The target is the plasmid stabilization protein from Moraxella, possibly a single domain of it: MNNITYTVVYEPRVLDALTEISFYYAEKGGQELADKMFDNIVMQLDKLEFMPFGCQKTDFCEDIRRMVIKTPPYLAYYTVVETQVRILELIHASKDQDLIRQKYENF
The starting binder is a nanobody, numbered, like the target, sequentially along the chain shown: QVQLQESGGGLVQAGGSLRLSCAASGSTSGIAAMGWYRQAPGKQREFVAISLPKYLFYAGSVKGRFTISRDNAKNTVYLQMNSLEPEDTAVYYCNVRKPSGDYWGQGTQVTVSA

Backbone model:
Amino acid sequence: MNNITYTVVYEPRVLDALTEISFYYAEKGGQELADKMFDNIVMQLDKLEFMPFGCQKTDFCEDIRRMVIKTPPYLAYYTVVETQVRILELIHASKDQDLIRQKYENF
Amino acid sequence: QVQLQESGGGLVQAGGSLRLSCAASGSTSGIAAMGWYRQAPGKQREFVAISLPKYLFYAGSVKGRFTISRDNAKNTVYLQMNSLEPEDTAVYYCNVRKPSGDYWGQGTQVTVSA
């Protein structure tokens, strides 16, 4: 909005999640499917370089926002600090989100 | 089994550069990710950079200074480290990820003197 460009940075646990997602889809439908699903996730997260405040804040922490990724069905939790967008968590949409609440309620 | 051979570490003055290499051999089919981690004395091992088939990711502390690259024909990953500072002093470990598990090198020492 203020002609500021943000840099998206991934927490290591998110990189672990991305590799597990890639392995999962490669097993389900081969490397081409895995690449497509991975590309879709990264393309959604890259939008945060330009519009990091477009996703709703979580109800448990004002500084943490949640992006819904439809295909594949994942939730990305992130925070914005100065000019960095820090991706904190990437979890399957079917997982119980109370664990994320507990982890970050005192963030 | 994947065997990892790291090289390129050493002593360098602040502001200098080093290039690390890690060659994978053995059961190299199915390697999805190759990357670098580091561990300074008394600290936990931390992520530095990772190369996936289409994507490169960096720790915030090294982004812009370090460049990861990969030669798939040689199953080799490289880390070009520029603008080194004493805080970069650590043992650097190569990591390879397959569905069967993670594989680690024995590490190469990088020491950056003031």
């Amino acid at each position: 909005m203020n002609n500021i460009t943000y840099t998206v940075v991934y927490e290591p646990r998110v990189l672990d999640a991305l590799t597990e997602i890639s392995f999962y889809y490669a097993e389900k439908g081969g490397q081409e499917l895995a690449d497509k699903m991975f590309d879709n996730i990264v393309m959604q997260l890259d939008k945060l370089e330009f519009m990091p405040f477009g996703c709703q804040k979580t109800d448990f922490c004002e500084d943490i926002r949640r992006m819904v990724i439809k295909t594949p069905p994942y939730l990305a939790y992130y925070t914005v600090v100065e000019t960095q967008v820090r991706i904190l968590e990437l979890i399957h949409a079917s997982k119980d989100q109370d664990l994320i609440r507990q982890k970050y309620e005192n963030f | 089994q994947v065997q990892l051979q790291e090289s390129g570490g050493g002593l360098v003055q602040a502001g200098g550069s080093l290039r690390l290499s890690c060659a994978a051999s053995g059961s190299t089919s199915g390697i999805a990710a190759m990357g670098w981690y580091r561990q300074a004395p008394g600290k936990q091992r931390e992520f530095v950079a990772i190369s996936l088939p289409k994507y490169l990711f960096y720790a915030g502390s090294v982004k812009g200074r370090f460049t990861i690259s990969r030669d798939n024909a040689k199953n080799t990953v490289y880390l070009q480290m520029n603008s080194l500072e004493p805080e970069d002093t650590a043992v650097y470990y190569c990591n390879v990820r397959k569905p069967s598990g993670d594989y680690w090198g024995q590490g190469t020492q990088v020491t950056v003197s003031a």
Every structure and binding effect described here was computed by a model, not measured in the laboratory.

The first design carried two substitutions in the second binding loop (CDR2), Tyr55 to Asp and Phe57 to Leu. Predicted call: much worse, so the parent sequence stayed as it was. In the parent, the binder's Tyr55 packed on the target's Phe38, Asp39 and Val42 and hydrogen-bonded to Asp39, while Phe57 lay against Tyr10, Leu15 and Phe38. Neither replacement could be placed reliably on the target. An acid at 55 would probably be repelled by Asp39, but the pair was not separated.

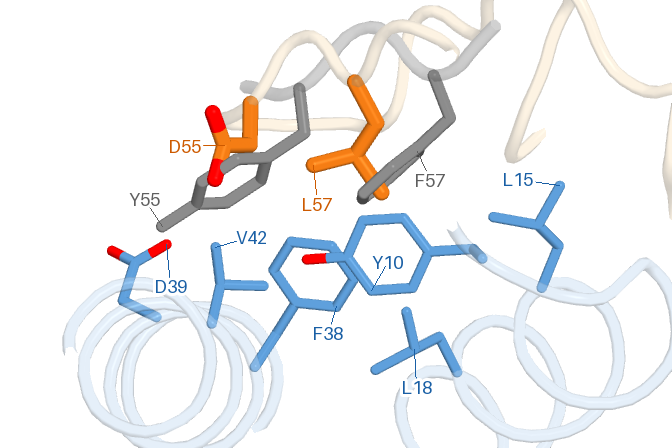
Tyr55 to Asp and Phe57 to Leu, with target residues Tyr10, Leu15, Phe38, Asp39 and Val42; the old side chains are gray, the new ones orange and the target's blue. Throughout, dashed lines are the polar contacts of just the one model drawn; the text goes by what most predictions agree on, which may be fewer bonds.

The second design made one substitution, Tyr55 to Ser. Engagement of the target by this variant was predicted to wane severely, and the parent sequence was kept. Ser is polar like Tyr but far smaller and has no aromatic ring. The model gave it no dependable position against Phe38, Asp39 and Val42, which suggests that a hydroxyl group without the ring was not enough here.

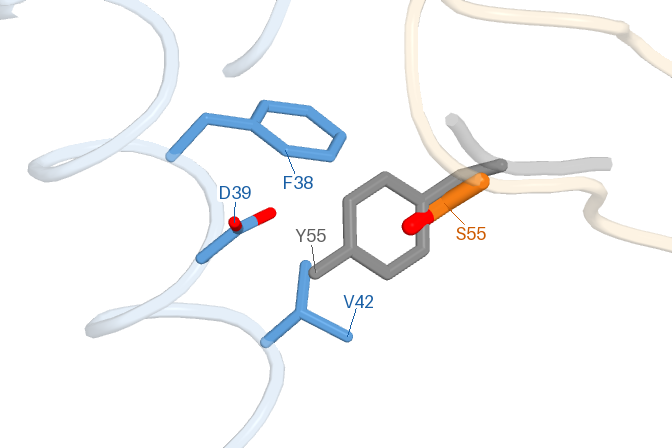
Tyr55 to Ser, beside target residues Phe38, Asp39 and Val42.

The third design changed the third loop (CDR3), with Arg97 to Pro and Pro99 to Val. Following these substitutions, the modelled complex showed strongly impaired binding, and the parent sequence was retained. Arg97 had formed a salt bridge with the target's Asp16, and Pro99 had packed on Phe23. No trustworthy placement emerged for either new residue. Pro has no charge with which to replace the salt bridge, a likely part of the loss, though the share due to Val99 is unknown.

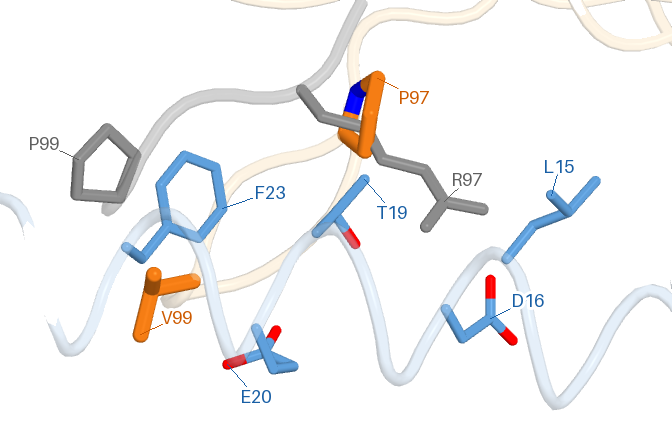
Arg97 to Pro and Pro99 to Val, laid onto the earlier design's pose, near target residues Asp16, Thr19 and Phe23.

The fourth design combined Tyr55 to Asp with Lys98 to Arg in CDR3. Predicted call: much worse; the parent sequence did not change. Lys98 had made only marginal contact with Phe23, and Arg keeps its positive charge, whereas Asp55 again brought a negative charge towards Asp39. That makes position 55 the likelier source of the trouble, although the two were tested together and neither was placed with confidence.

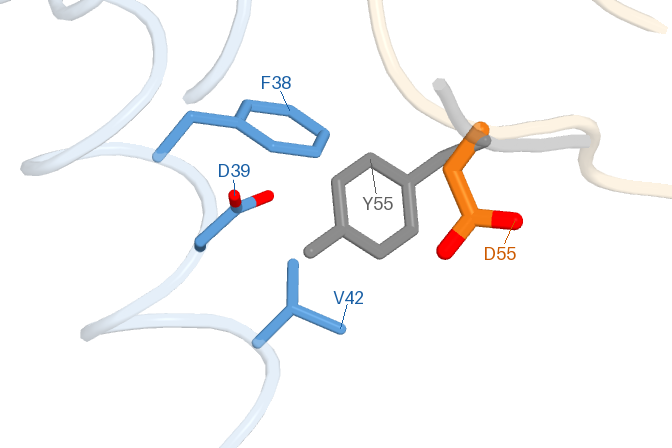
Tyr55 to Asp, with target residues Phe38, Asp39 and Val42.

The fifth design made a single substitution in the first loop (CDR1), Ala32 to Leu. Engagement of the target was predicted to intensify, and this design became the parent sequence. Ala32 had packed on Phe23 alone; Leu32 reached both Phe23 and Thr19. The larger hydrophobic side chain probably covered more of this helical surface. Elsewhere, the binder's Lys63 gained a hydrogen bond to the backbone of the target's Val8.

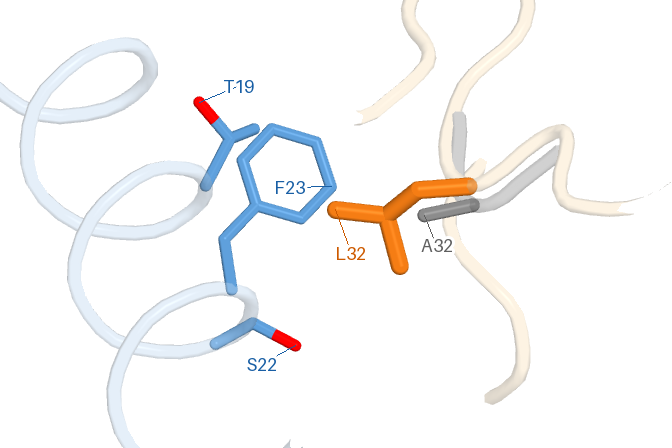
Ala32 to Leu, with target residues Thr19, Ser22 and Phe23.

The sixth design paired Ala33 to Gly in CDR1 with Leu56 to Glu in CDR2. Following these substitutions, the complex showed essentially unchanged predicted binding, and the parent sequence was carried on without them. Neither position had a steady contact with the target before or after, which fits the flat result.

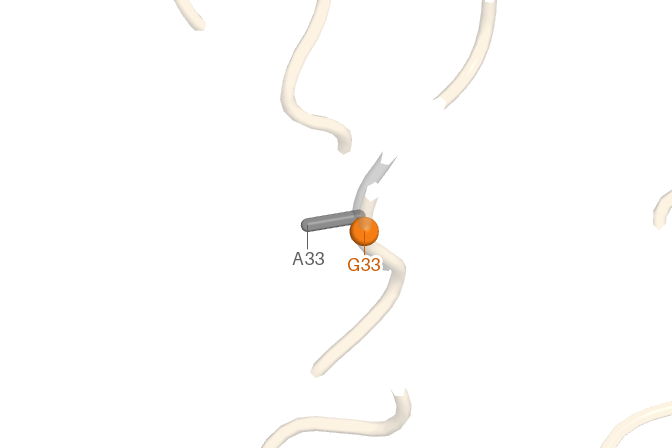
Ala33 to Gly, where no target residue lies close enough to be drawn.

The seventh design made three substitutions: Pro53 to Ala in CDR2, and Lys98 to Ile and Pro99 to Glu in CDR3. Predicted call: much better, and it became the new parent sequence. Ala53 packed on Phe38, which Pro53 had not steadily touched. Ile98 still only grazed Phe23, and Glu99 kept the packing on Phe23 but came close to Glu27, a like charge. Unchanged residues gained too: Leu32 reached Ser22, Leu52 reached Leu15, and Arg97 hydrogen-bonded to Thr19. The added contacts may explain the gain, but it belongs to the trio, not to any one member.

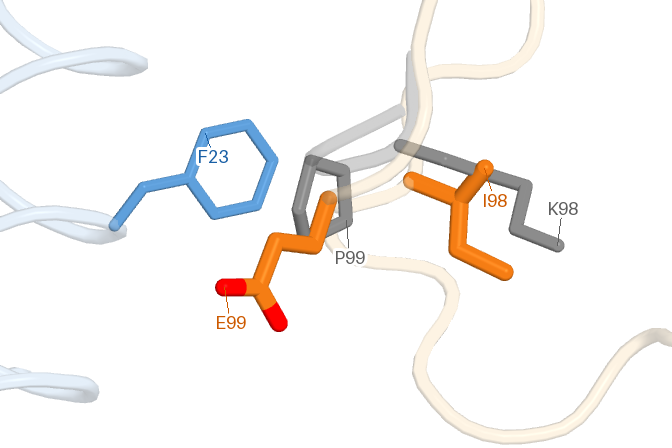
Lys98 to Ile and Pro99 to Glu, near target residue Phe23.

The eighth design altered three CDR2 residues: Lys54 to Glu, Tyr55 to Val and Phe57 to Leu. Engagement of the target was predicted to wane severely, so the parent sequence stood. Tyr55 and Phe57 had been packed against the target, Phe57 now also touching Leu18, while Lys54 had no steady contact in this parent. None of the replacements settled into a reliable position. Both aromatic rings were gone, a plausible cause that this combination cannot confirm.

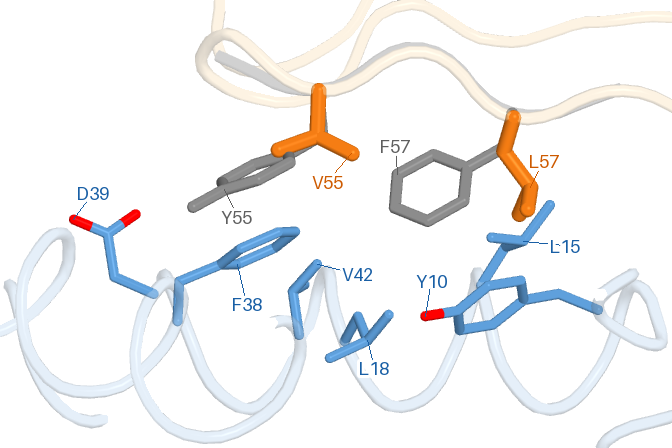
Tyr55 to Val and Phe57 to Leu, laid onto the earlier design's pose, with target residues Tyr10, Leu15, Phe38, Asp39 and Val42.

The ninth design joined Leu56 to Arg in CDR2 with Ile98 to Thr in CDR3. Following these substitutions, the complex showed strongly impaired predicted binding, and the parent sequence was kept. Position 56 still had no steady contact, and 98 still only brushed Phe23. Leu52 lost its packing on Leu15, and Arg97 its packing on Thr19. Those modest losses do not fully explain so large a drop.

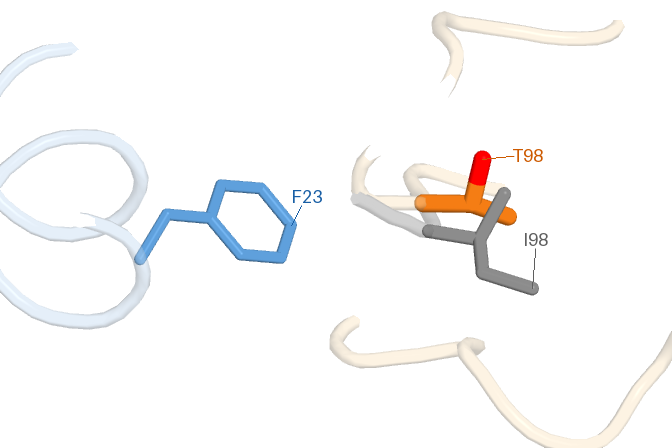
Ile98 to Thr, near target residue Phe23.

The tenth design changed Tyr55 to Thr and Phe57 to Glu. Predicted call: much worse, with no change of parent sequence. Neither new residue had a dependable placement where the two aromatics had packed. Glu57 put a charge where Phe57 had met Tyr10, Leu15, Leu18 and Phe38, a mostly hydrophobic patch that probably suits it poorly; Thr55 also removed a ring, so the blame cannot be divided.

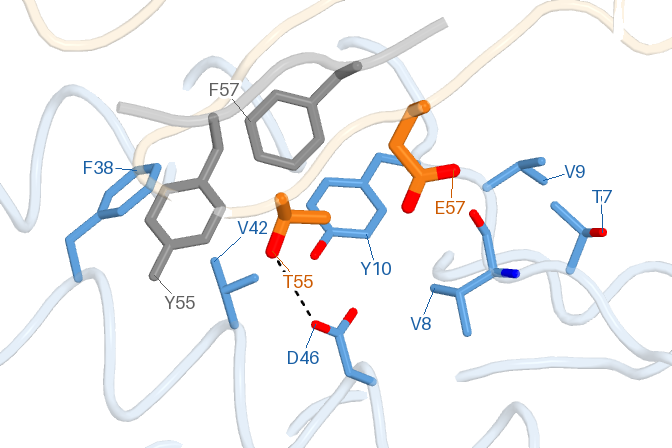
Tyr55 to Thr and Phe57 to Glu, with target residues Val9, Tyr10, Phe38 and Val42.

The eleventh design carried Leu52 to Phe and Phe57 to Leu, both in CDR2. Engagement of the target was predicted to wane severely, and the parent sequence remained in place. Phe52 packed on Leu18, Thr19 and Phe38, giving up Leu15, while Leu57 kept only a faint touch on Leu15. The framework residue Phe47 also lost Pro12. An aromatic at 52 evidently did not make up for the one missing at 57.

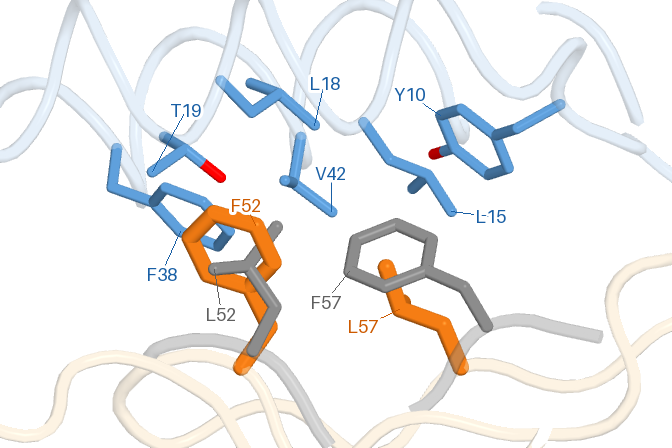
Leu52 to Phe and Phe57 to Leu, with target residues Tyr10, Leu15, Leu18, Thr19 and Phe38.

The twelfth design combined Tyr55 to Asn with Arg97 to Asn. Following these substitutions, the complex showed strongly impaired predicted binding, and the parent sequence was unchanged. Asn55 still packed on Phe38 and Val42 but lost Asp39 altogether. Asn97 only skimmed Thr19 and Phe23, without Arg97's salt bridge to Asp16 or its hydrogen bond to Thr19. Asn is uncharged, so the lost salt bridge probably mattered, alongside the change at 55.

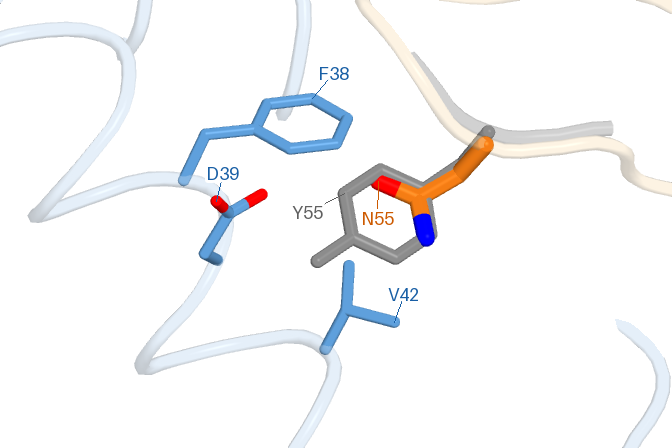
Tyr55 to Asn, with target residues Phe38, Asp39 and Val42.

The thirteenth design paired Ala33 to Gly with Asp102 to Glu in CDR3. Predicted call: better, and both substitutions entered the parent sequence. Gly33 had no steady contact, and Glu102 came near the target's Asp16, a like charge that would not be expected to help. Glu99 was no longer close to Glu27, which may have eased some repulsion, but the contacts do not really account for the gain.

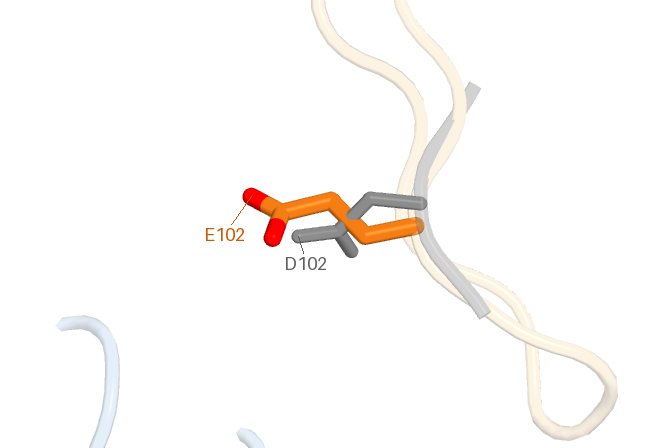
Asp102 to Glu, where no target residue lies close enough to be drawn.

The fourteenth design changed Ala53 to Asn and Phe57 to His. Engagement of the target was predicted to wane severely, leaving the parent sequence as it was. Asn53 exchanged packing on Phe38 for a hydrogen bond to Asp35. His57 packed on Val9 and Tyr10 and hydrogen-bonded to Tyr10's backbone, but lost Leu15 and Phe38. Tyr55 switched its hydrogen bond from Asp39 to Tyr10. New polar contacts apparently did not repay the lost hydrophobic packing.

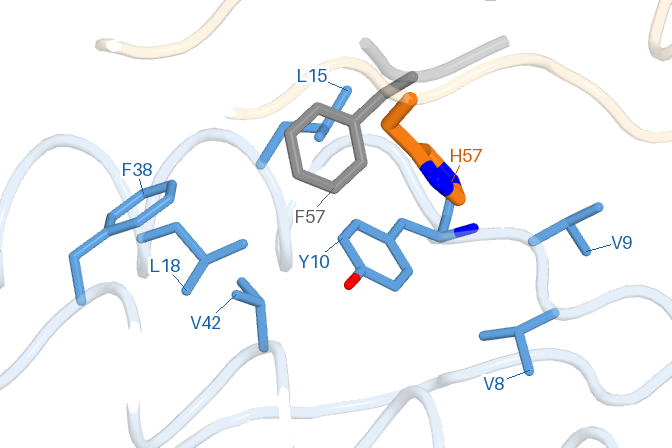
Phe57 to His, with target residues Val9, Tyr10, Leu15 and Phe38.

The fifteenth design held two CDR2 substitutions, Tyr55 to Val and Tyr58 to Trp. Following them, the complex showed strongly impaired predicted binding, and the parent sequence was retained. Val55 kept Phe38 but lost Val42 and Asp39, and Lys54 lost its salt bridge with Asp39. Position 58 barely met Val9 either way. Val cannot form Tyr's side-chain hydrogen bond, a probable contributor.

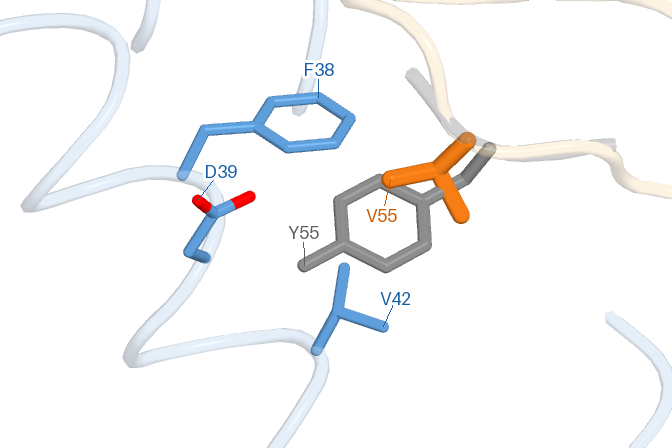
Tyr55 to Val, with target residues Phe38, Asp39 and Val42.

The sixteenth design made three substitutions: Ile50 to Val in CDR2, and Arg97 to His and Glu99 to Val in CDR3. Predicted call: much worse, and the parent sequence held. Val50 touched Leu15 as lightly as Ile50 had, and Val99 still packed on Phe23. His97, however, only grazed Asp16 and Thr19, where Arg97 had made a salt bridge and hydrogen bonds. That loss is the clearest candidate, though not an isolated one.

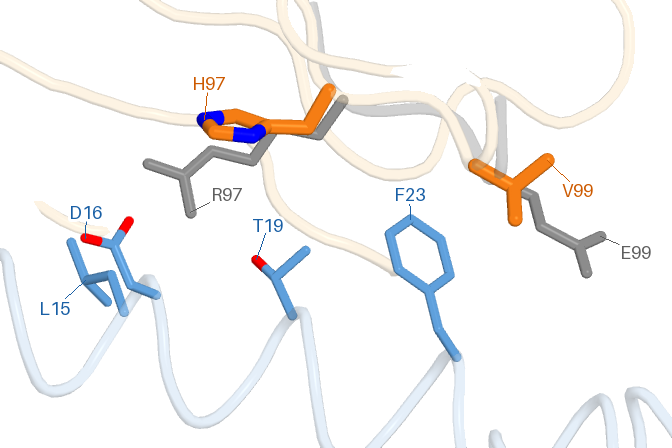
Arg97 to His and Glu99 to Val, with target residues Leu15, Asp16, Thr19 and Phe23.

The seventeenth design made one substitution, Leu32 to Tyr. Engagement of the target was predicted to wane, plainly but less drastically than in many earlier designs, and the parent sequence was kept. Tyr32 gained a hydrogen bond to Ser22 and packing on Phe38, held on to Phe23, and lost Thr19. The contacts alone do not settle why this was worse; the bulkier, more polar side chain may simply fit less well.

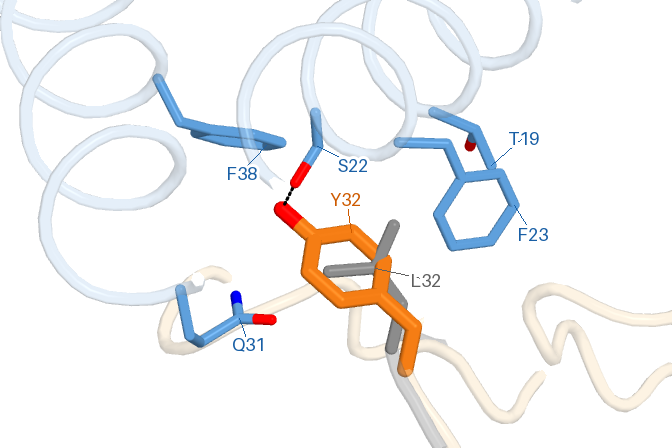
Leu32 to Tyr, with target residues Thr19, Ser22, Phe23 and Phe38.

The best design overall was therefore the thirteenth, predicted to bind far better than the start and carrying Leu32, Gly33, Ala53, Ile98, Glu99 and Glu102: QVQLQESGGGLVQAGGSLRLSCAASGSTSGILGMGWYRQAPGKQREFVAISLAKYLFYAGSVKGRFTISRDNAKNTVYLQMNSLEPEDTAVYYCNVRIESGEYWGQGTQVTVSA

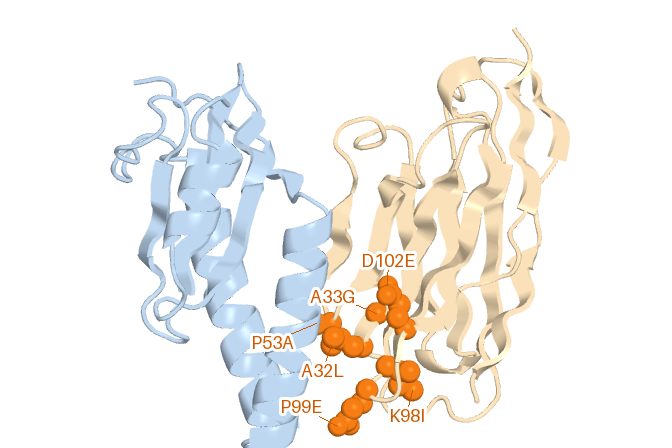
The whole final complex, with the target pale blue, the binder pale orange and the side chains that differ from the start as orange spheres.

For this target, the predictions favor a hydrophobic CDR2 surface with a few well-placed polar groups. Tyr55 is the firmest requirement: Ser alone was much worse, and Asp, Val, Thr and Asn all failed in combinations. A ring that packs on Phe38 and Val42 while hydrogen-bonding to Asp39 seems to be what suits the site. Phe57 should probably stay aromatic and hydrophobic against Tyr10, Leu15 and Phe38, since Leu, Glu and His all accompanied large losses, though never alone. Position 32 favors Leu over both Ala and Tyr, each comparison made singly.

In CDR3, a positively charged Arg97 facing Asp16 and Thr19 looks important; Pro, Asn and His all came with large losses, always beside other changes. A small Ala53 against Phe38 is favored, but it arrived with Ile98 and Glu99, so their separate merits are open. The same holds for Gly33 and Glu102, whose benefit the contacts leave unexplained. The predictions advise against acids at 55, next to Asp39, and against trading the packing of the CDR2 aromatics for new hydrogen bonds.